The target was a protein from a Chloroflexota bacterium, annotated as containing the LigA subunit domain of the extradiol ring-cleavage dioxygenase LigAB.

Target sequence: MSYQALEMLVGEAIIDREFRTRLLNGQRPYILQQYDLTPEERRMLLSIQANSLEEFAGRIYQWLQTQAHPGGATPWLAA

The starting design was a minibinder of 74 residues: MSAEEKIEEIVKKYPPPDDKEEYEKTKKFFEKIVEAAKEDPELFNAFMLISKTPKPSDGSWKELVKVLLAEINQ

This is the structural model for those sequences.
């Protein structure tokens, strides 16, 4: 699990304005290569459409909640 | 009590990395996050969102950053 990598990614984006801008635009794939992410995590992060770091982190938070319930049925499918 | 003293107390409570250089990098990293968050509520909210996710493992550095941000927002 690359949970620490996700936190480090967001933390670096908080500290570094240029990194944050690149994370939120088309440079994101290159940014993500620097982190030890699972293919699933990489795919999730690349699918995020966000205009701010707050929105980006919110999407990560939602995804992480679904990972906490890995049973046969996902909560969003049951809804 | 200063932010640095609070950081040290929390780091003592939670096991540090074996590598002294990595420990100091982690401490400086959290300090920079706190400084950036003072200037921009969006950045503060972003970190709080990612920090809220429950995990079975070590949450110690998240708790450290939450304490530091609370101190600054006071």
């Amino acid at each position: 699990m690359s949970y620490q990598a996700l936190e480090m990614l967001v933390g670096e984006a908080i500290i570094d304005r240029e990194f944050r801008t690149r994370l939120l635009n088309g440079q994101r794939p290159y940014i993500l290569q620097q982190y030890d992410l699972t293919p699933e995590e990489r795919r999730m992060l690349l699918s995020i459409q966000a205009n701010s770091l707050e929105e980006f982190a919110g999407r990560i938070y939602q995804w992480l909640q679904t990972q906490a319930h890995p049973g046969g049925a996902t909560p969003w499918l049951a809804a | 009590m200063s932010a640095e003293e609070k950081i040290e107390e929390i780091v003592k409570k939670y096991p540090p990395p074996d590598d002294k250089e990595e420990y100091e990098k982690t401490k400086k990293f959290f300090e920079k996050i706190v400084e950036a968050a003072k200037e921009d509520p969006e950045l503060f909210n972003a970190f709080m969102l990612i920090s809220k996710t429950p995990k079975p493992s070590d949450g110690s550095w998240k708790e450290l950053v939450k304490v530091l941000l609370a101190e600054i927002n006071q």

The site was mostly helical. On the target, one side ran from E7 through V10, G11, I14 and I15 to R20, and the other from L53 and E54 through A57, I60 and Y61 to L64, with Y3 in a nearby loop. The binder met this surface with its second, third and fourth helices and the loop between the latter two.

All structures and all gains or losses in binding described here came from computation, and none was checked by experiment. Each mutant was made from the running best, initially the starting design, and compared with it.

## Mutant 1: A36G

A36G weakened the modelled interaction. In the binder's second helix, A36 had rested its methyl group against target I14, and the glycine mutant could not be placed on the target with confidence. Glycine removes that methyl and makes a helix more flexible, so either lost packing or a less stable helix could have been responsible.

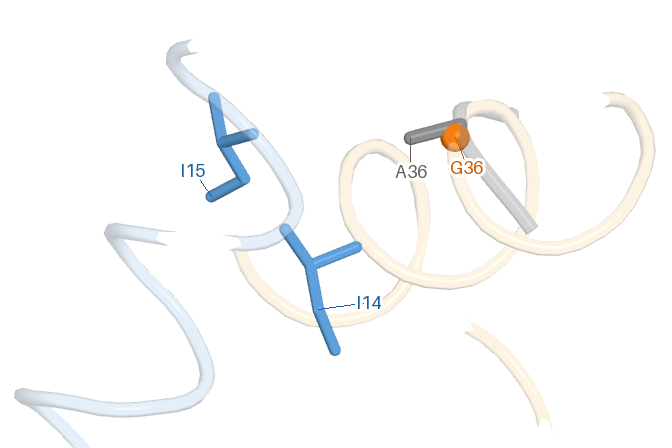
A36G is shown beside target I14 and I15, with the old side chain in gray, the new one in orange and target residues in blue. Here and below, any dashes link polar atoms that lie close in one sampled model; only those that persist from model to model count as bonds in the text.

## Mutant 2: F29I

With F29I, the binder was less likely to bind, by the model. F29, also in the second helix, had lain across target M8, G11 and I15. The mutant gave no dependable pose. Because glycine has no side chain, target G11 leaves room for a broad ring, and the shorter, branched isoleucine probably could not cover the same surface.

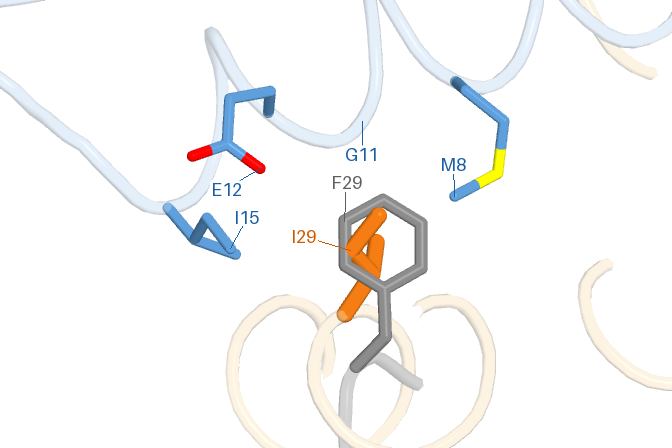
F29I is shown with target M8, G11, E12 and I15.

## Mutant 3: I33V, N45L, A46R and K52R

Combining I33V, N45L, A46R and K52R made the modelled interaction much weaker. I33, in the second helix, had touched target G11, I14 and I15. In the third helix, N45 had hydrogen-bonded to target E54, A46 had met target L53, and K52 had leaned on target Y61.

No reliable complex emerged. Leucine cannot make asparagine's side-chain hydrogen bond, and arginine puts bulk and charge where a methyl group had been, but the loss could not be assigned to any one mutation.

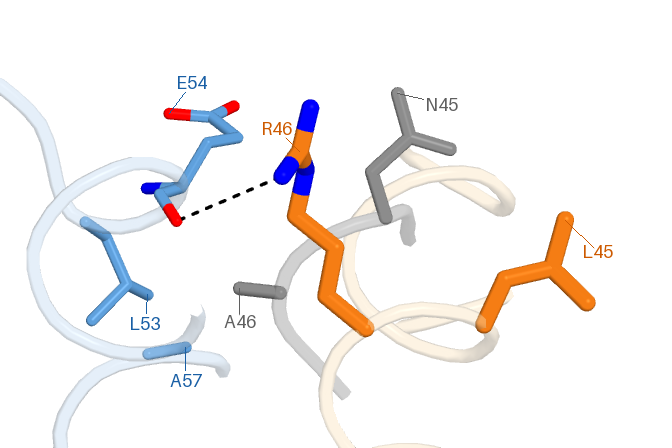
A46R and N45L are shown with target L53, E54 and A57.

## Mutant 4: A46F

A46F on its own left the binder far less likely to bind, by the model. The small alanine had sat against target L53, and with phenylalanine the binding pose became uncertain. A hydrophobic neighbor does not guarantee room for a larger hydrophobic group. Crowding was a plausible cause, and would also fit the earlier mutant containing A46R.

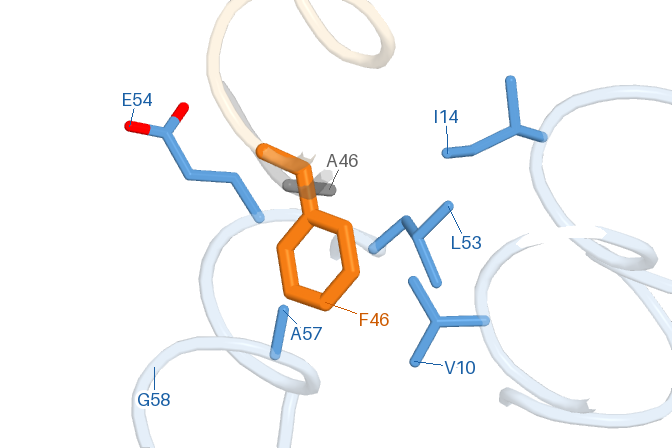
The A46F mutant is laid onto the earlier design's pose, with target V10, I14, L53, E54, A57 and G58.

## Mutant 5: F47Y

F47Y left the modelled interaction essentially unchanged. Both rings packed against target I14 from the binder's third helix. Tyrosine kept the aromatic surface, and its extra hydroxyl apparently brought neither benefit nor cost. The starting design remained the running best.

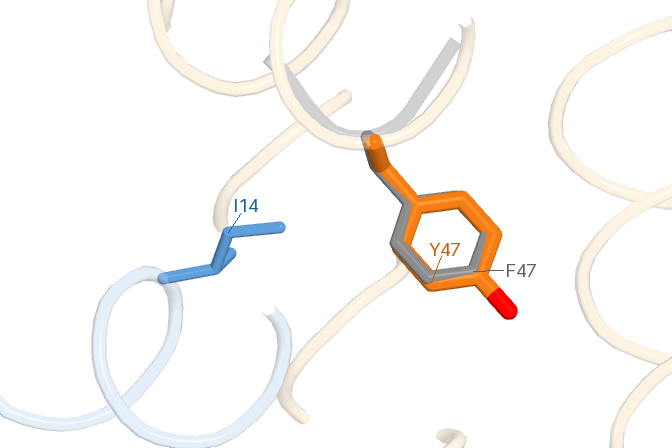
F47Y is shown next to target I14.

## Mutant 6: K32T

The modelled interaction got weaker with K32T. From the second helix, K32 had lain against target I15, whereas the threonine mutant had no trustworthy pose. Although lysine is charged at its tip, its hydrocarbon stem can cover a nonpolar neighbor. Threonine probably lacked the reach, and it is also less suited to a helix.

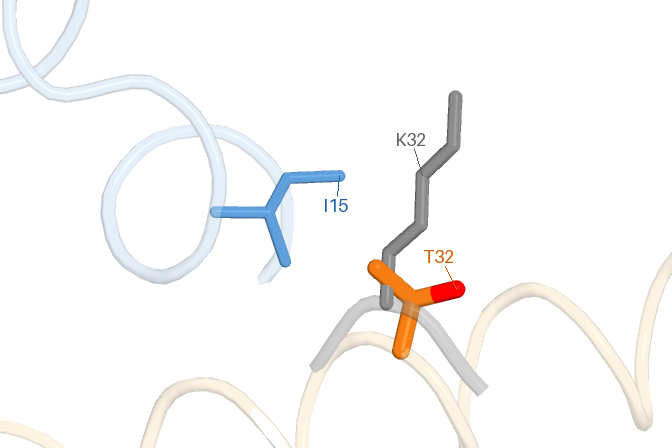
K32T is shown next to target I15.

## Mutant 7: T53I

After T53I, the binder was about as likely to bind as before, by the model. T53, in the loop following the third helix, had contacted target Y3 and L64, and isoleucine did the same. Elsewhere, binder L49 lost touch with target E54. Replacing a hydroxyl with more hydrocarbon brought no evident reward at this spot.

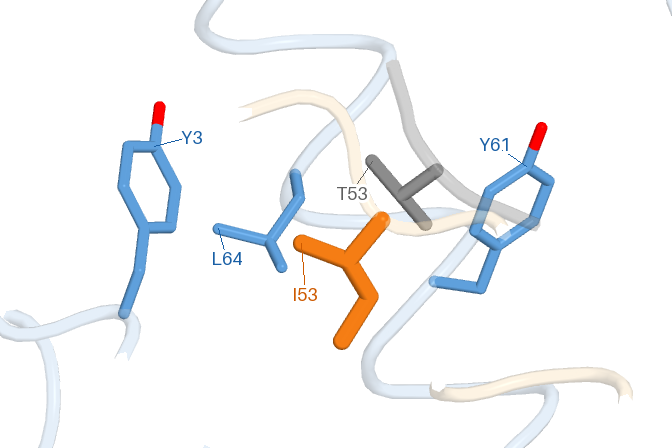
T53I is shown with target Y3, Y61 and L64.

## Mutant 8: T53G

Removing the same side chain with T53G also made little difference to the modelled interaction. Glycine only grazed target Y3 and Y61, giving up threonine's packing on target Y3 and L64. That packing therefore seemed to contribute little, a reminder that a residue can touch the target without being important.

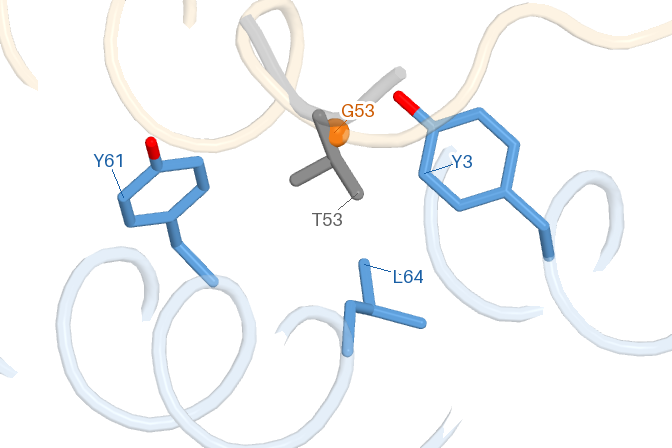
T53G is shown with target Y3, Y61 and L64.

## Mutant 9: K32L, K52I, T53F and W61H

Together, K32L, K52I, T53F and W61H made the binder less likely to bind, by the model. Previously, K32 had touched target I15, K52 target Y61, and T53 target Y3 and L64, while W61 in the fourth helix had rested on target E7.

The new complex was too uncertain to read contacts from. Two long lysines had been shortened, a ring added to the loop and a large ring reduced, and any of these might have disturbed the fit.

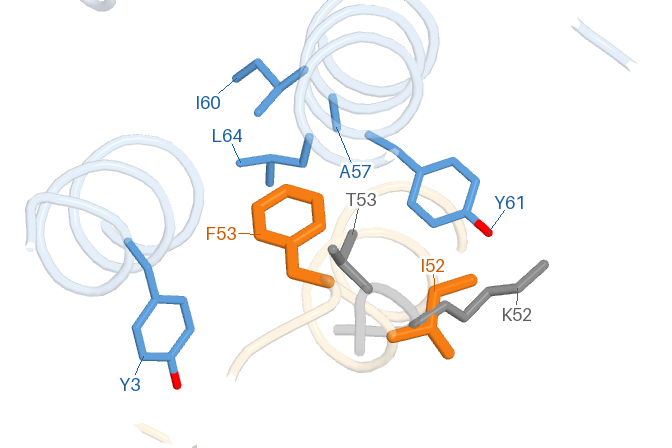
T53F and K52I are shown with target Y3, A57, I60, Y61 and L64.

## Mutant 10: T53A

T53A neither strengthened nor weakened the modelled interaction appreciably. Alanine kept the contact with target L64 and touched target Y61 instead of Y3, while binder L49 again drew away from target E54. With isoleucine, glycine and alanine all tolerated, this loop position appeared undemanding.

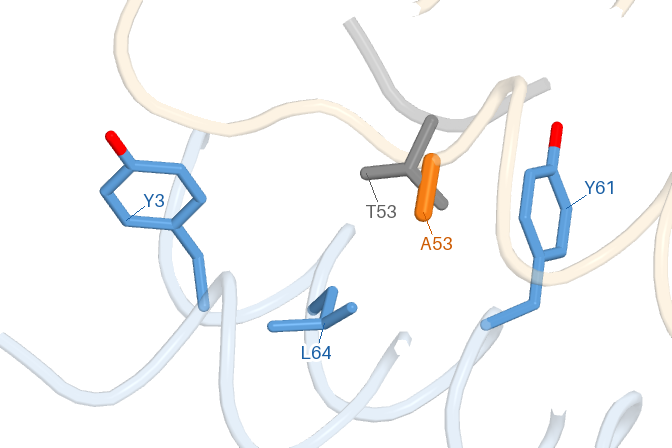
T53A is shown with target Y3, Y61 and L64.

## Mutant 11: L49D

L49D lowered the likelihood of binding, by the model. L49, in the third helix, had packed against target E54 and A57, and the aspartate mutant did not settle into a credible pose. The mutation removed nonpolar surface and introduced a negative charge near a glutamate, so poorer packing and repulsion were both reasonable explanations.

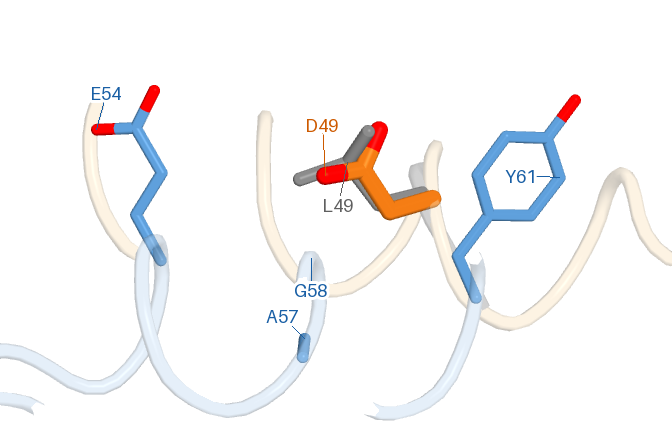
L49D is shown with target E54, A57, G58 and Y61.

## Mutant 12: K32R

With K32R, the modelled interaction held about steady. Arginine lay against target I15 just as lysine had. Set beside K32T, this suggested that a long side chain was useful here, with either charged tip acceptable. The starting design was still the running best.

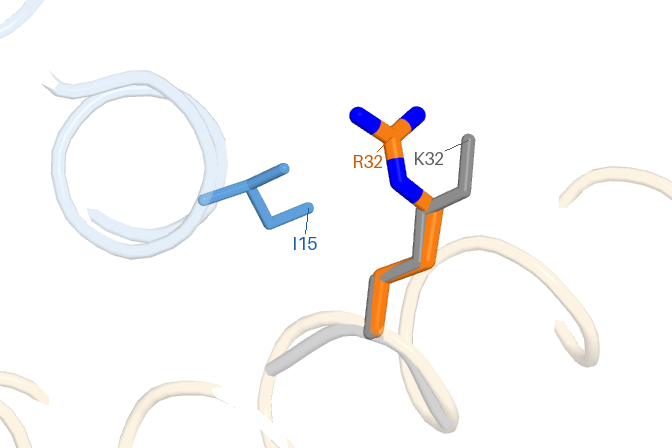
K32R is shown next to target I15.

## Mutant 13: I50A

The I50A mutant was less likely to bind, by the model. From the third helix, I50 had reached target E7, V10 and I60, bridging the two sides of the site. With alanine, no convincing pose was found. A lone methyl group probably left a gap where isoleucine had buried nonpolar surface.

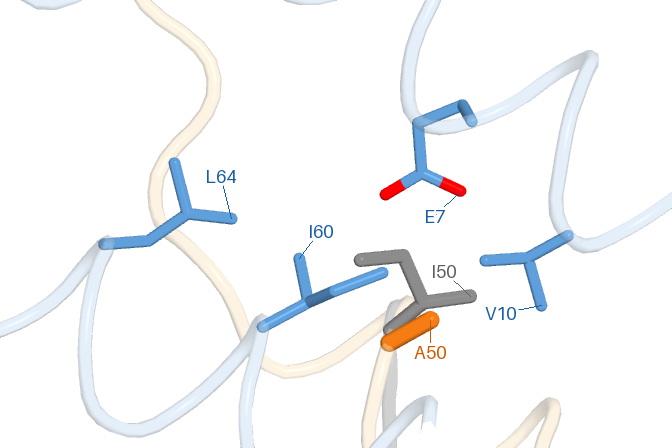
I50A is shown with target E7, V10, I60 and L64.

## Mutant 14: P15I, K32R, L49I and T53A

The combination of P15I, K32R, L49I and T53A made the modelled interaction much stronger. Binder position 15, in a loop, had no lasting target contact before or after, and R32 kept lysine's contact with target I15. I49 packed on target A57 and Y61, where leucine had met E54 and A57. A53 exchanged target Y3 and L64 for Y61, and binder P54 came to rest on that tyrosine too.

This gathering of nonpolar groups around the target's Y61 ring may have helped. K32R and T53A had each been neutral alone, which pointed to L49I, P15I or a joint effect without distinguishing among them. All four mutations were carried into the new running best.

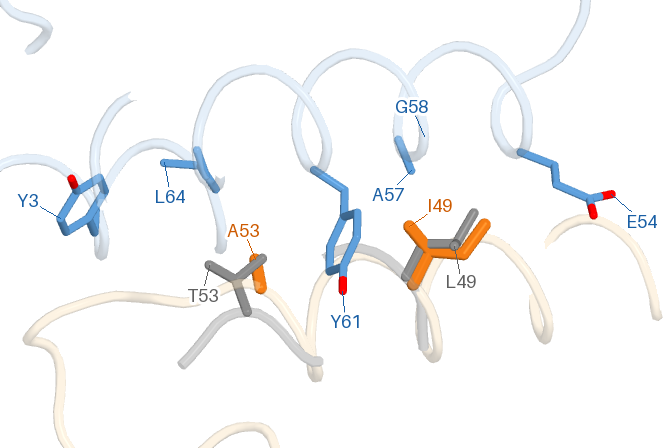
L49I and T53A are shown with target Y3, E54, A57, G58, Y61 and L64.

## Mutant 15: K55T

K55T made the binder more likely to bind, by the model. In the running best, this loop lysine had touched target Y3 and formed a salt bridge with target E7. Threonine gave up the bridge and packed on target Y3 and L64, while binder I33 lost contact with target I14.

Exposed salt bridges often contribute little, because water competes for both charges, and a compact side chain may have suited the loop better. K55T was kept in the running best.

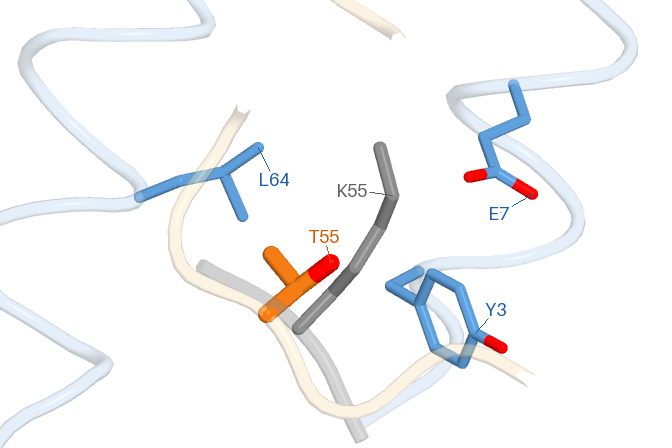
K55T is shown with target Y3, E7 and L64.

## Mutant 16: F47I

A weaker modelled interaction followed F47I. Phenylalanine had packed on target I14, which isoleucine hardly reached. Binder I33 regained contact with that residue, but binder F29 lost target M8, P54 lost target Y61, and T55 lost target L64. Since tyrosine had been tolerated earlier, the size and shape of a ring seemed to matter at position 47, perhaps in seating the whole binder.

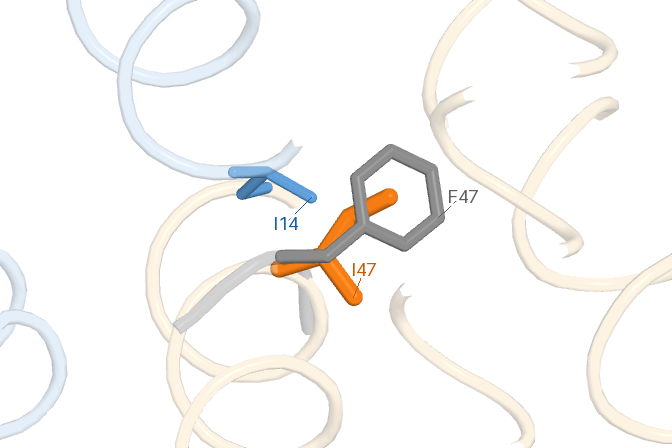
F47I is shown next to target I14.

## Mutant 17: W61Y

The modelled interaction got stronger with W61Y. In the running best, this fourth-helix tryptophan had packed against target E7 and G11. Tyrosine still lay against target E7 and added a hydrogen bond to its backbone. Binder F29 shifted from target M8 to E12, and binder T55 lost its packing on target Y3 and L64.

A ring tipped with a hydroxyl can combine packing with a directed polar contact, which plausibly outweighed those losses. W61Y joined the running best.

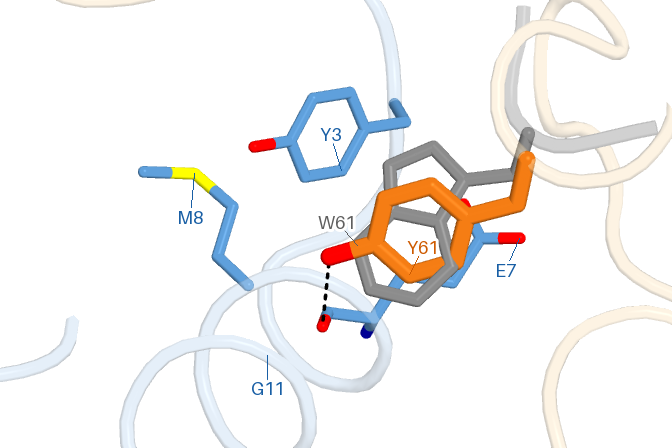
W61Y is shown with target Y3, E7, M8 and G11.

## Mutant 18: D58A

D58A left the binder roughly as likely to bind, by the model. The loop aspartate had made no consistent target contact, and alanine only brushed target E7. Removing a negative charge near a glutamate might seem useful, but this position was probably too peripheral to matter. The mutation was not kept.

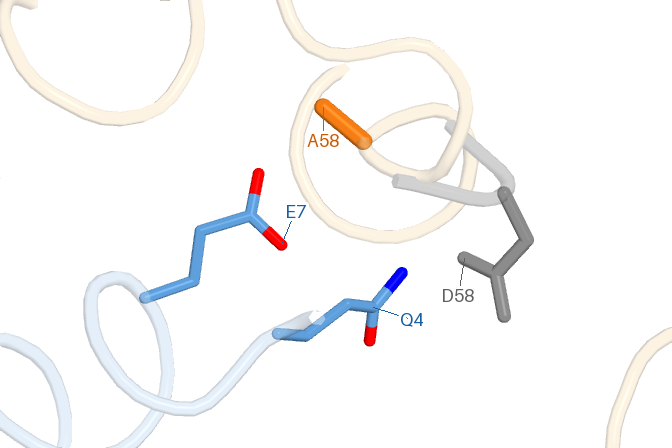
D58A is shown with target Q4 and E7, with the old binder laid onto the new pose.

## Mutant 19: L43E, I50F, S60W and Y61K

Introducing L43E, I50F, S60W and Y61K together greatly weakened the modelled interaction. In the third helix, E43 kept leucine's contacts with target I14 and R20 and added a salt bridge to R20, while F50 touched target E7, V10 and I60 as isoleucine had. In the fourth, W60 packed on and hydrogen-bonded to target E7, where serine had made no regular contact. Binder K61 replaced tyrosine's packing and backbone hydrogen bond with a salt bridge to target E7.

Elsewhere, binder F29 moved back from target E12 to M8, I33 gained target G11, I49 gained target E54, and E42 lost target S52. The contacts alone did not explain so large a drop. Charge beside target I14, crowding at position 50 or loss of the tyrosine could each have contributed.

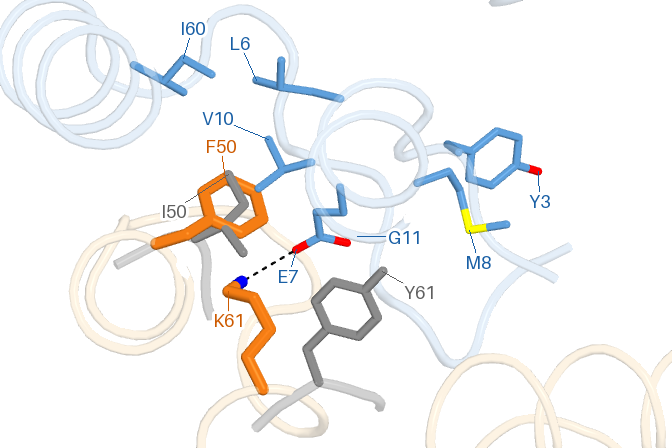
I50F and Y61K are shown with target Y3, L6, E7, M8, V10, G11 and I60.

## The final design

The best design overall was mutant 17, carrying P15I, K32R, L49I, T53A, K55T and W61Y. Its interface was confidently predicted, and by the model it was far more likely to bind than the starting design.

Final sequence: MSAEEKIEEIVKKYIPPDDKEEYEKTKKFFERIVEAAKEDPELFNAFMIISKAPTPSDGSYKELVKVLLAEINQ

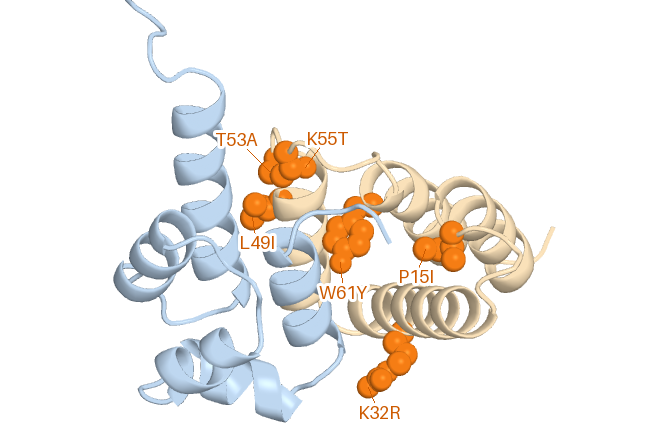
The whole final complex is shown with the target in pale blue, the binder in pale orange and side chains that differ from the start as orange spheres.

## What the predictions favored

Against target G11, I14 and I15, the predictions favored shape-matched packing: rings at binder positions 29 and 47, a long side chain at 32, and alanine over glycine at 36. Across the middle of the site, they favored a small residue at 46 against target L53 and isoleucine at 50 against target V10 and I60. Nonpolar I49, A53 and P54 surrounded target Y61 in the best design, though position 53 tolerated several substitutions.

Around target E7, the preferred residues were uncharged and able to hydrogen-bond: tyrosine at binder position 61 and threonine at 55. In the final model, binder T55 and S57 both hydrogen-bonded to that glutamate. Binder N45 bonded to target E54 and binder E42 to the backbone of target L53, although neither was tested alone.

The predictions argued against bulk at 46, a negative charge at 49, and shrinking the side chains at 29, 32, 36, 47 or 50. They also gave no reason to pursue salt bridges for their own sake, since the modelled interaction strengthened in a mutant that lost one and weakened sharply in a mutant that gained them.